# Learning What a LysR Substrate-Binding Domain Asks of a Minibinder

The target is a LysR substrate-binding domain-containing protein from Lactococcus piscium.

Target sequence: MSDMAETRKTIDAYYLASPLIDDVQCAYFFVNRDETCPFRQQTLAEFAKDKVVIELDSFENIITCIEAGQGIALLPGYLTETKKLQKWEETSRPITYYSYE

Starting minibinder, 77 residues: MRIRFKGGKEVNVSEVAREVARRTGRPKLAERVEELFEEAKGESLEEAIAYVAQEIARDYGINLATILTILREAANQ

This is the structural model for those sequences.
């Protein structure tokens, strides 16, 4: 059996958007293209029926798009401290992921 | 050419396409942008913009945030 010991980690995530975001009817939701991404999985579960979802290959590209006011993404809450982003909703989503050590 | 998208929003997509071509410095994009909007005319404007932006960003190597900005600004003129 492999040594694939996984460390379970949880982070408080929020739907973040730029202070520049305009009318919510024009907002897009951005997710990572990786199907195993828990931020993607949560976002699709909540919004795939009602919103336009755009897939990107990296979180950095997602952050760039939402800082430009293009939409909303579920991201770690600490990014509001270092990026030009604010909480779109105040309710956090606890996001669990697994890392290999 | 004007298209009325699902939900009732009507846009002169020929004017949008010309603005994209102008702001990207790529005159031939105008035809492609019009074509892409026509392909998406059964969708909402927001869905059509997302479709056009993703196709253009992929095929021409243009930053997605940039093309989204241009399209949204042009469609709301």
């Amino acid at each position: 059996m492999s040594d694939m010991a996984e460390t379970r980690k949880t982070i408080d995530a929020y739907y973040l958007a730029s202070p520049l975001i305009d009318d919510v009817q024009c907002a897009y939701f951005f997710v990572n293209r990786d199907e195993t991404c828990p931020f993607r999985q949560q976002t699709l579960a909540e919004f795939a029926k009602d919103k336009v979802v755009i897939e990107l290959d990296s979180f950095e590209n997602i952050i760039t798009c939402i800082e430009a006011g293009q939409g909303i993404a579920l991201l770690p809450g600490y990014l509001t401290e270092t990026k030009k982003l604010q909480k779109w909703e105040e309710t956090s989503r606890p996001i669990t992921y697994y890392s290999y050590e | 050419m004007r298209i009325r998208f699902k939900g009732g929003k009507e846009v002169n997509v020929s004017e949008v396409a010309r603005e994209v071509a102008r702001r990207t410095g790529r005159p031939k994009l105008a035809e492609r942008v019009e074509e892409l909007f026509e392909e998406a005319k059964g969708e909402s404007l927001e869905e059509a913009i997302a479709y056009v932006a993703q196709e253009i960003a992929r095929d021409y190597g243009i930053n997605l945030a940039t093309i989204l900005t241009i399209l949204r600004e042009a469609a709301n003129q």

Every structure and every binding outcome described here is the output of a structure prediction model, not a laboratory measurement.

## 1. Serine in place of Leu64

The starting design is the current lead. Does the mutant with serine in place of Leu64 bind the target more tightly than the current lead does?

Prediction: No, less tightly. The current lead keeps its leucine.

Leu64 sits on the binder's helix 4, where its side chain rests against Leu56 and Cys65 of the target. With serine there, the model no longer settles on a binding arrangement it trusts, so there are no new contacts to read. A likely reason is that serine is small and polar, a weak substitute for leucine beside the nonpolar side chain of the target's Leu56.

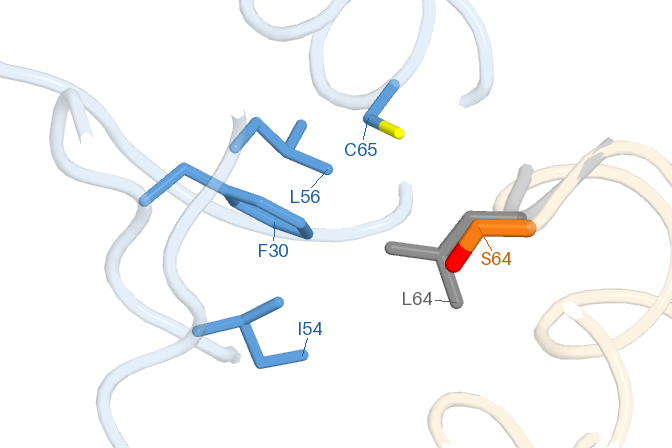
Close-up of serine in place of binder Leu64, laid onto the earlier design's pose, with the old side chain gray, the new one orange, and target residues Phe30, Ile54, Leu56 and Cys65 blue. Throughout, dashed lines are the polar contacts of just the one model drawn; some don't hold up in repeat predictions, and the text doesn't count them.

## 2. Leucine in place of Ala65, with phenylalanine in place of Leu68

Predict the direction in which this pair of edits, both on the binder's helix 4, shifts affinity for the target.

Prediction: Downward; affinity likely drops. Neither edit is kept.

In the current lead, Ala65 touches the target's Cys65, while Leu68 reaches Phe30, Ile54 and Gln70 of the target. The double mutant yields no dependable placement on the target. Both edits add bulk, and one inference is that this stretch of the interface has little room to spare. Because the two changes arrive together, the loss can't be assigned to either.

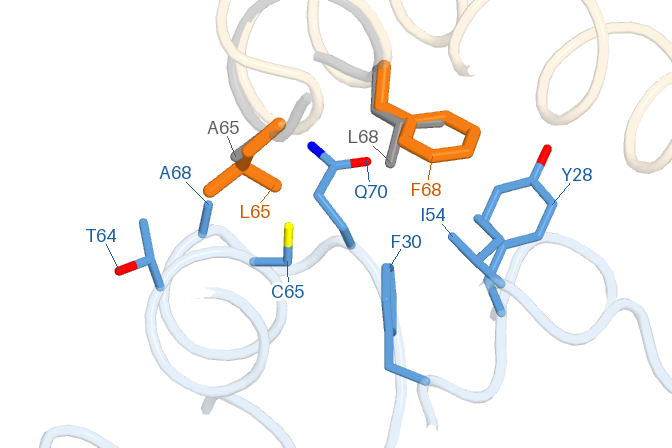
Close-up of leucine in place of binder Ala65 and phenylalanine in place of binder Leu68, laid onto the earlier design's pose, with target residues Tyr28, Phe30, Ile54, Thr64, Cys65, Ala68 and Gln70.

## 3. Histidine in place of Gln54, with alanine in place of Leu64

Label this double mutant, one edit on helix 3 of the binder and one on helix 4, as gain, loss, or neutral with respect to binding.

Prediction: Loss. The current lead stands unchanged.

Before the edits, the binder's Gln54 lies against the target's Ile54, and the binder's Leu64 covers Leu56 and Cys65 of the target. Afterward the model offers no pose worth reading. Alanine is nonpolar like leucine but much shorter, so it probably covers less of the target. The histidine may matter too, and nothing here separates the two.

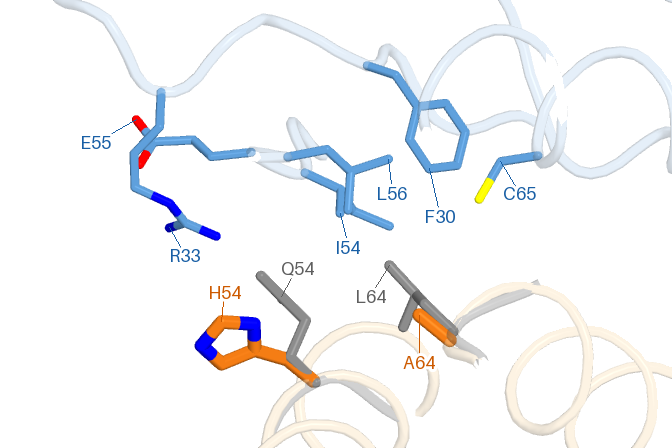
Close-up of alanine in place of binder Leu64 and histidine in place of binder Gln54, laid onto the earlier design's pose, with target residues Phe30, Arg33, Ile54, Glu55, Leu56 and Cys65.

## 4. Aspartate in place of Leu68

I'd welcome your opinion on whether aspartate in place of Leu68, on the binder's helix 4, pushes the affinity of the binder up or down.

Prediction: Down. Leu68 stays.

This edit comes alone, so the drop belongs to it. Leu68 in the current lead packs against Phe30, Ile54 and Gln70 of the target. With aspartate, the predicted complex loses its reliability and no contacts can be listed. The probable cause is charge: aspartate is negative, and Phe30 and Ile54 are nonpolar residues that offer it nothing in return.

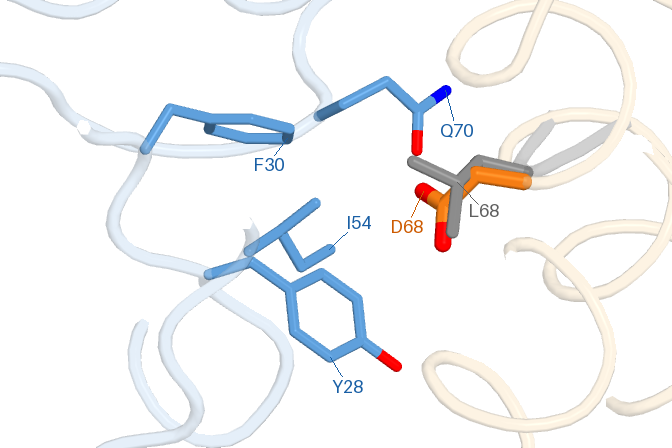
Close-up of aspartate in place of binder Leu68, laid onto the earlier design's pose, with target residues Tyr28, Phe30, Ile54 and Gln70.

## 5. Aspartate in place of Glu47, with alanine in place of Leu68

How should this double mutant, edited on helices 3 and 4 of the binder, be ranked against the current lead in binding the target?

Prediction: Below the current lead, which carries on without either edit.

Glu47 starts out against the target's Val52, and Leu68 against Phe30, Ile54 and Gln70. The model can't place the double mutant with any assurance. Aspartate keeps glutamate's negative charge and is only slightly shorter, whereas alanine gives up most of leucine's nonpolar surface. That makes the alanine the more obvious suspect, but it remains a suspicion, since the edits are tested only as a pair.

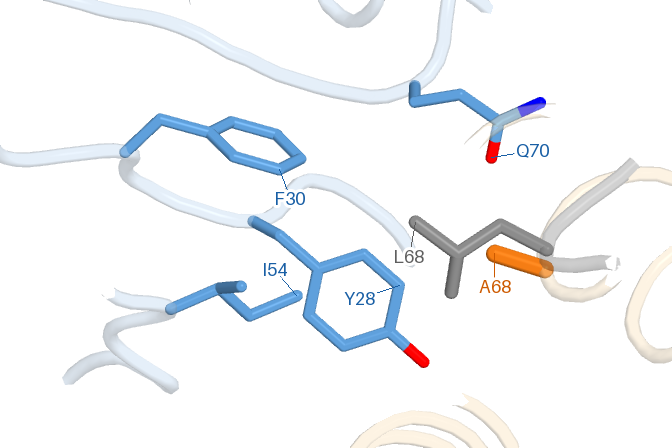
Close-up of alanine in place of binder Leu68, laid onto the earlier design's pose, with target residues Tyr28, Phe30, Ile54 and Gln70.

## 6. Tyrosine in place of Gln54, with tryptophan in place of Ala65

Does the mutant carrying these two aromatic residues, on helices 3 and 4 of the binder, bind the target more tightly than the current lead does?

Prediction: No, less tightly. Gln54 and Ala65 are both retained.

Gln54 touches the target's Ile54 in the current lead, and Ala65 touches the target's Cys65. Once both are replaced, the model stops committing to a binding mode. Tryptophan is far larger than alanine, so crowding is a reasonable inference, though the tyrosine could share the blame. Aromatic bulk isn't automatically useful at an interface.

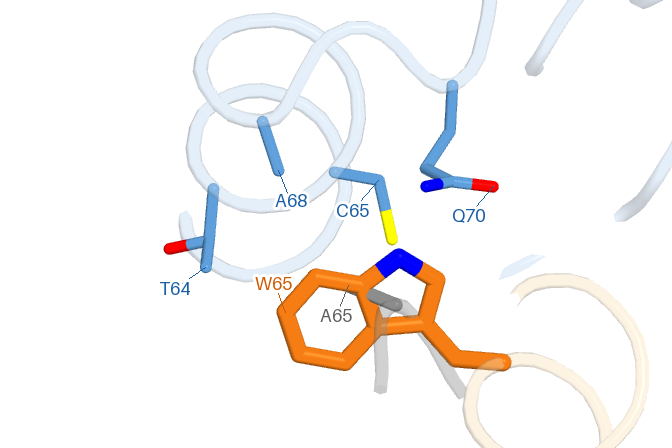
Close-up of tryptophan in place of binder Ala65, with target residues Thr64, Cys65, Ala68 and Gln70.

## 7. Threonine in place of Ala50

Predict the direction in which threonine in place of Ala50, on the binder's helix 3, shifts affinity for the target.

Prediction: Downward; affinity likely drops. The alanine remains in the current lead.

Ala50 is a small residue nestled against Tyr28 and Ile54 of the target. Threonine is only modestly larger, yet the mutant's predicted pose can't be trusted, and its contacts go unreported. The edit stands alone, so the loss is its own. Perhaps the added size, the added hydroxyl group, or both are poorly tolerated here.

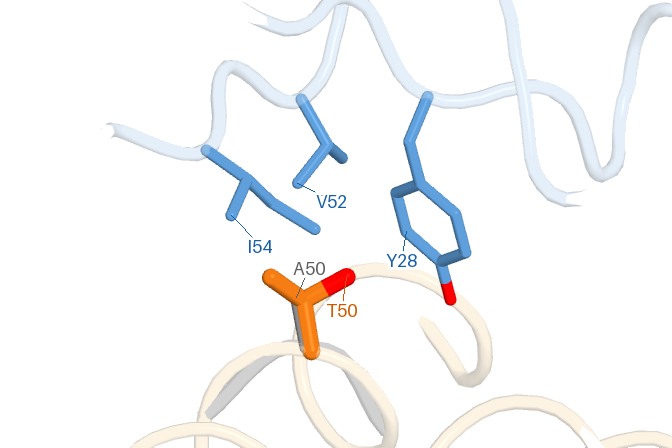
Close-up of threonine in place of binder Ala50, laid onto the earlier design's pose, with target residues Tyr28, Val52 and Ile54.

## 8. Aspartate in place of Ala50

Label the mutant with aspartate in place of Ala50, the same helix 3 position, as gain, loss, or neutral with respect to binding.

Prediction: Loss. Ala50 is kept again.

The starting contacts are the same two target residues, Tyr28 and Ile54, and again the model finds no arrangement it can stand behind. Aspartate is larger than alanine and also brings a negative charge, which probably sits badly against the nonpolar side chain of Ile54. Together with the threonine mutant, this suggests a position that prefers to stay small and nonpolar.

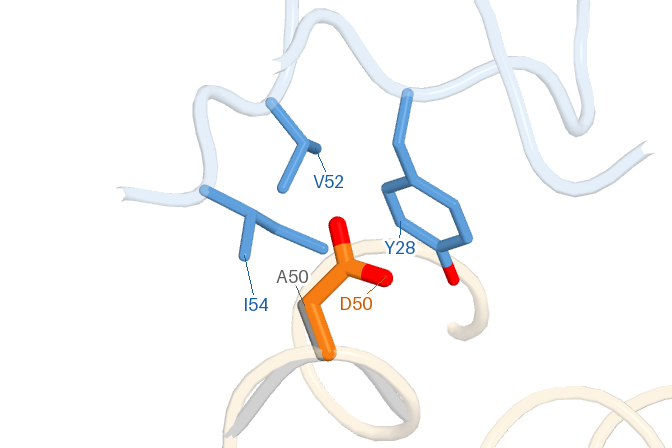
Close-up of aspartate in place of binder Ala50, laid onto the earlier design's pose, with target residues Tyr28, Val52 and Ile54.

## 9. Lysine in place of Glu46, with leucine in place of Glu47

I'd welcome your opinion on whether these neighboring edits on the binder's helix 3 push the affinity of the binder up or down.

Prediction: Down. Both glutamates stay in the current lead.

Glu46 packs on the target's Tyr28 and also hydrogen-bonds to it through the binder's own backbone, while Glu47 lies against the target's Val52. The double mutant has no well-supported pose, so the fate of those contacts is unknown. Lysine reverses the charge at 46 and leucine removes it at 47. Which change matters, the contacts don't say.

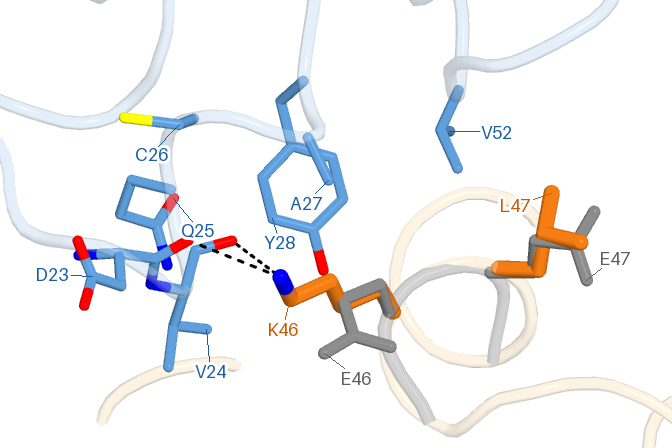
Close-up of lysine in place of binder Glu46 and leucine in place of binder Glu47, with target residues Asp23, Val24, Gln25, Cys26, Ala27, Tyr28 and Val52.

## 10. Phenylalanine in place of Glu46

How should the mutant with phenylalanine in place of Glu46, on the binder's helix 3, be ranked against the current lead in binding the target?

Prediction: Far above it. This mutant becomes the current lead, and Phe46 is carried forward.

Glu46 packs only on the target's Tyr28. Phe46 covers Cys26, Ala27, Tyr28 and Val52, and the binder's backbone hydrogen bond to Tyr28 survives. Elsewhere, the binder's Leu68 now also packs on Tyr28, and the side chain of Arg72 hydrogen-bonds to the backbone of the target's Cys26. The likely reason is that a large, nonpolar ring suits this surface better than a charged chain.

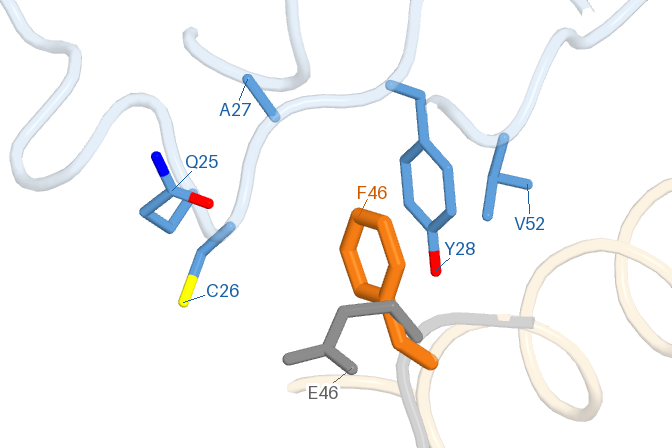
Close-up of phenylalanine in place of binder Glu46, with target residues Gln25, Cys26, Ala27, Tyr28 and Val52.

## 11. Isoleucine in place of Phe46

Does the mutant with isoleucine in place of Phe46 bind the target more tightly than the current lead does?

Prediction: No, less tightly. Phe46 remains.

Isoleucine still packs on Ala27 and Tyr28 of the target, and the backbone hydrogen bond to Tyr28 holds. Contact with Cys26 and Val52 disappears, as does the hydrogen bond from the binder's Arg72 to the backbone of Cys26. Isoleucine is nonpolar too, but smaller and without a ring, so the inference is that position 46 needs reach as well as greasiness.

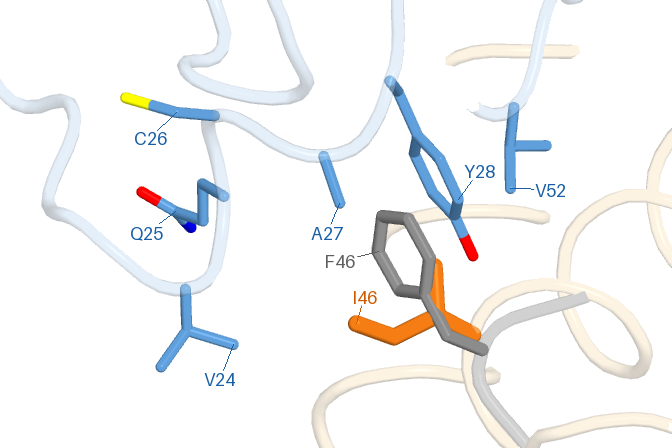
Close-up of isoleucine in place of binder Phe46, with target residues Val24, Gln25, Cys26, Ala27, Tyr28 and Val52.

## 12. Glutamine in place of Ala57

Predict the direction in which glutamine in place of Ala57, farther along the binder's helix 3, shifts affinity for the target.

Prediction: Upward; affinity likely rises. Gln57 joins Phe46 in the new current lead.

Ala57 has no lasting contact with the target. Gln57 forms a hydrogen bond to the target's Arg33, which lies in a loop. Alanine's side chain can't hydrogen-bond and glutamine's can, which plausibly accounts for the improvement. The gain is a plain one, smaller than the jump that came with Phe46.

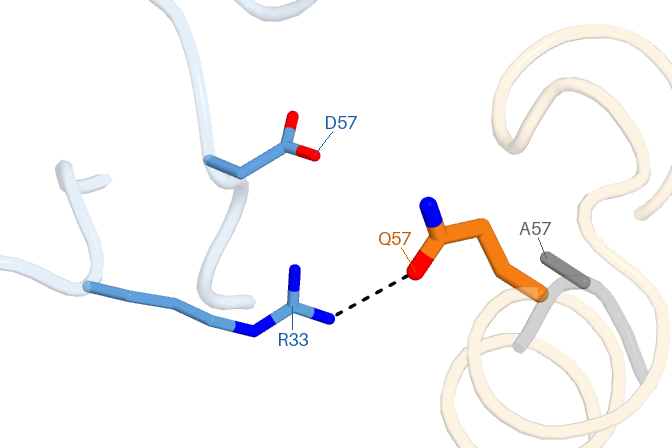
Close-up of glutamine in place of binder Ala57, with target residues Arg33 and Asp57.

## 13. Lysine in place of Glu47

Label the mutant with lysine in place of Glu47, on the binder's helix 3, as gain, loss, or neutral with respect to binding.

Prediction: Neutral, or very nearly so. The current lead keeps Glu47.

In this lead, Glu47 makes only marginal contact with the target's Val52. Lysine packs on Val52 more fully, yet the predicted affinity hardly moves. Perhaps a charged residue gains little from a small nonpolar neighbor. The useful lesson is that an extra contact in a model doesn't guarantee a better predicted binder.

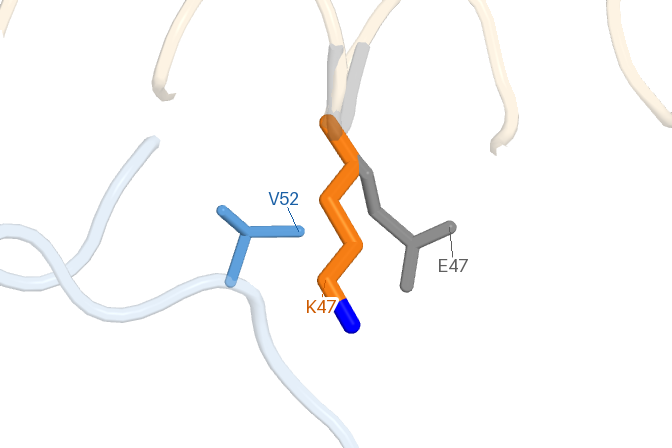
Close-up of lysine in place of binder Glu47, with target residue Val52.

## 14. Histidine in place of Phe46

I'd welcome your opinion on whether histidine in place of Phe46 pushes the affinity of the binder up or down.

Prediction: Down, and by a large margin. Phe46 stays.

Histidine packs only on the target's Ala27, giving up Cys26, Tyr28 and Val52, although the backbone hydrogen bond to Tyr28 persists. The binder's Leu68 also lets go of Tyr28, and Arg72 loses its bond to the backbone of Cys26. A new backbone hydrogen bond from the binder's Ala65 to the target's Gln70 doesn't make up for this. Histidine is aromatic but more polar than phenylalanine, so a ring alone seems not to be enough.

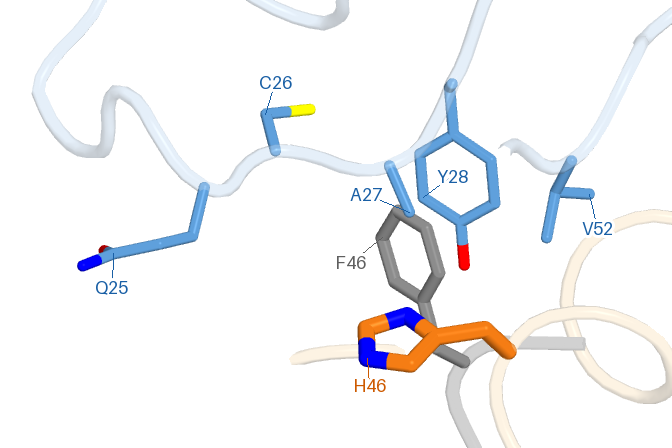
Close-up of histidine in place of binder Phe46, with target residues Gln25, Cys26, Ala27, Tyr28 and Val52.

## 15. Leucine in place of Arg72

How should the mutant with leucine in place of Arg72, on the binder's helix 4, be ranked against the current lead in binding the target?

Prediction: Below it. Arg72 is retained.

Arg72 does three things in the current lead: it packs on the target's Tyr28, hydrogen-bonds to Gln70, and hydrogen-bonds to the backbone of Cys26. Leucine keeps only the packing. The binder's Leu68 also loses the target's Ile54, while Ala65 gains a backbone hydrogen bond to Gln70. Leucine's side chain can't form hydrogen bonds, which probably explains much of the drop.

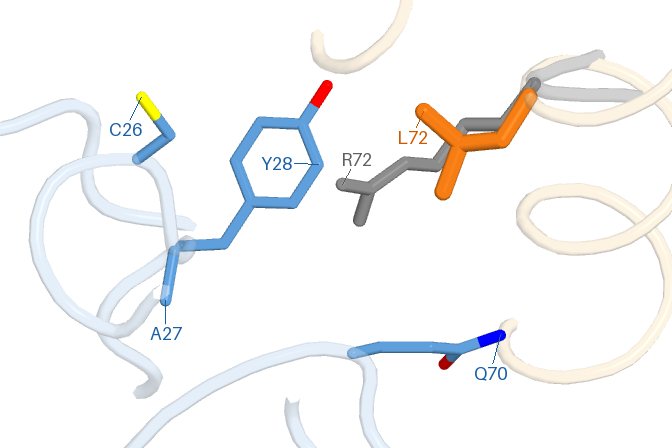
Close-up of leucine in place of binder Arg72, with target residues Cys26, Ala27, Tyr28 and Gln70.

## 16. Histidine in place of Gln54, with leucine in place of Arg72

Does the mutant combining these edits, on helices 3 and 4 of the binder, bind the target more tightly than the current lead does?

Prediction: No, far less tightly. Neither edit is adopted.

Gln54 in this lead packs on the target's Ile54 and hydrogen-bonds through its side chain to the backbone of Glu55. Arg72 has the contacts just described. With both replaced, the model can't produce a credible pose. Leucine at 72 alone costs less and still leaves a readable interface, so histidine at 54 appears to add to the damage, at least in its company. Why it does so isn't visible in the contacts.

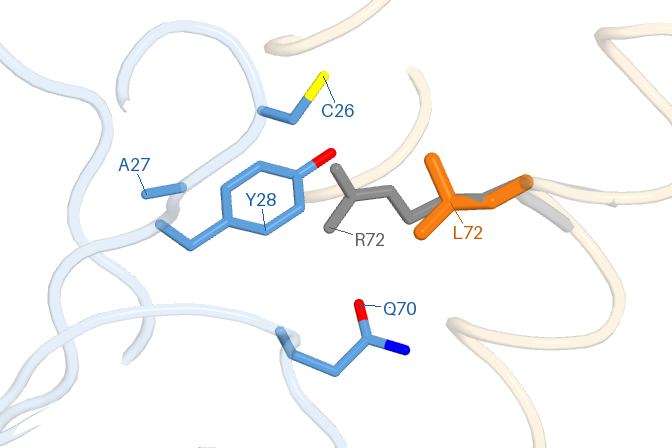
Close-up of leucine in place of binder Arg72, laid onto the earlier design's pose, with target residues Cys26, Ala27, Tyr28 and Gln70.

## 17. Aspartate in place of Asn12

Predict the direction in which aspartate in place of Asn12, on the binder's strand 2, shifts affinity for the target.

Prediction: Neither direction; affinity likely stays about where it is. The current lead keeps Asn12.

Neither asparagine nor aspartate holds any steady contact with the target. The edit adds a negative charge, but apparently too far from the interface to matter.

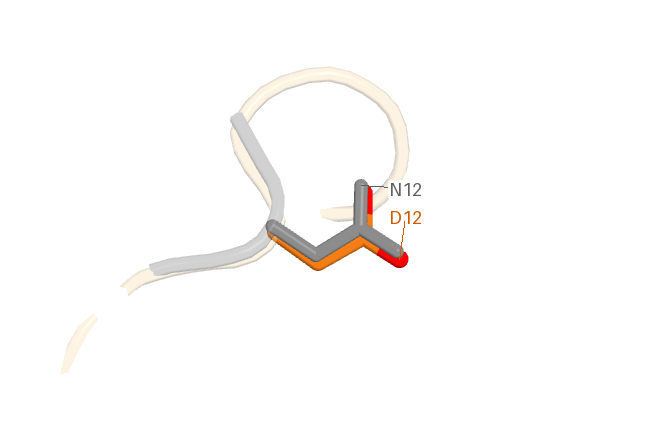
Close-up of aspartate in place of binder Asn12, with no target residue close enough to be drawn.

## 18. Isoleucine in place of Glu34

Label the mutant with isoleucine in place of Glu34, on the binder's helix 2, as gain, loss, or neutral with respect to binding.

Prediction: Neutral, to a close approximation. Glu34 stays in the current lead.

This is a drastic swap, from a charged side chain to a nonpolar one, but neither residue has a steady partner on the target. Distance from the interface is the simplest explanation. A neutral result here speaks only to predicted binding, not to folding or solubility.

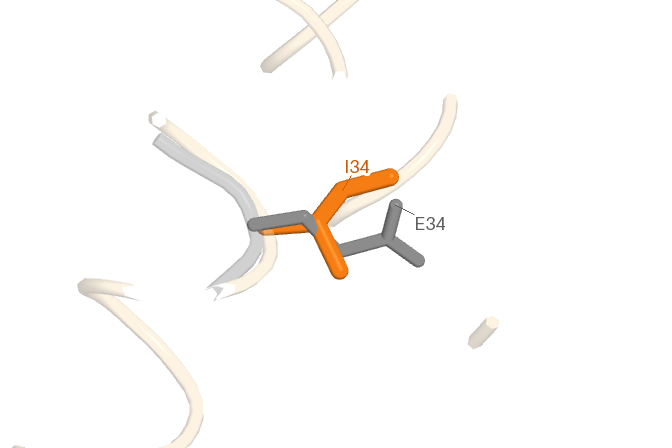
Close-up of isoleucine in place of binder Glu34, with no target residue close enough to be drawn.

## 19. Histidine in place of Glu55, with methionine in place of Leu64

I'd welcome your opinion on whether this pair of edits, on helices 3 and 4 of the binder, pushes the affinity of the binder up or down.

Prediction: Up. Both His55 and Met64 are carried forward into a new current lead.

Position 55 has no steady contact with the target before or after. At position 64, leucine packs on Leu56 and Cys65 of the target, and methionine keeps both while adding Ile54. Methionine is nonpolar, long and flexible, which may help it reach the extra neighbor. The contacts point toward Met64, but histidine's share is untested.

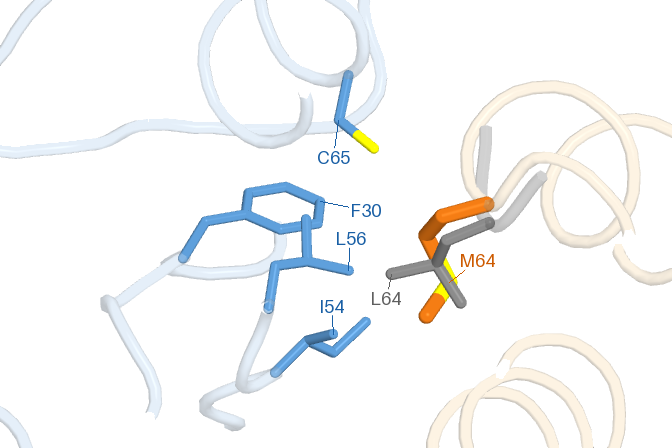
Close-up of methionine in place of binder Leu64, with target residues Phe30, Ile54, Leu56 and Cys65.

## The overall best design

The last mutant is the best overall, and is predicted to bind far better than the starting design. It carries Phe46, His55, Gln57 and Met64.

Final sequence: MRIRFKGGKEVNVSEVAREVARRTGRPKLAERVEELFEEAKGESLFEAIAYVAQHIQRDYGINMATILTILREAANQ

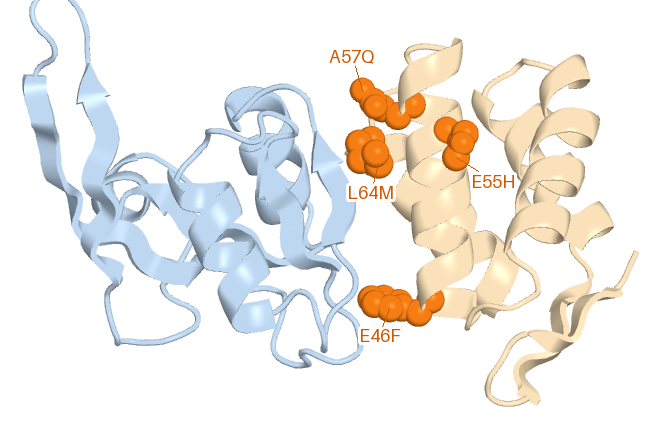
The whole final complex, with the target pale blue, the binder pale orange, and the side chains that differ from the start shown as orange spheres.

## What this target wants from a binder

The predictions favor a binder that lays helices 3 and 4 across a largely nonpolar patch of the target and fastens the edges with hydrogen bonds.

Position 46 stands out. It favors a large, nonpolar aromatic side chain over Cys26, Ala27, Tyr28 and Val52 of the target. Phenylalanine does best, while isoleucine, histidine and the original glutamate all fall short. Position 50 favors alanine, since both threonine and aspartate are predicted to hurt.

On helix 4, position 64 favors a long nonpolar side chain against the target's Leu56 and Cys65. Serine does worse, and methionine looks promising, though it arrived alongside His55. Position 68 favors leucine, which meets Tyr28, Phe30, Ile54 and Gln70. Aspartate clearly fails there, whereas phenylalanine and alanine fail only in combination with other edits. Alanine at 65 seems best left small, but its larger replacements were also tried only in pairs.

Polar side chains earn their place where they have a partner. Arg72 serves both Gln70 and the backbone of Cys26, and Gln54 reaches the backbone of Glu55. Thr69 hydrogen-bonds to Gln70 but was never varied. Gln57 improved the prediction with a bond to Arg33, although that bond is not among the contacts of the final model, so it deserves some caution.

What to avoid is charge facing the nonpolar patch, extra bulk at position 50, and the loss of Arg72's hydrogen bonds. Edits far from the interface, such as those at 12 and 34, are predicted to change little.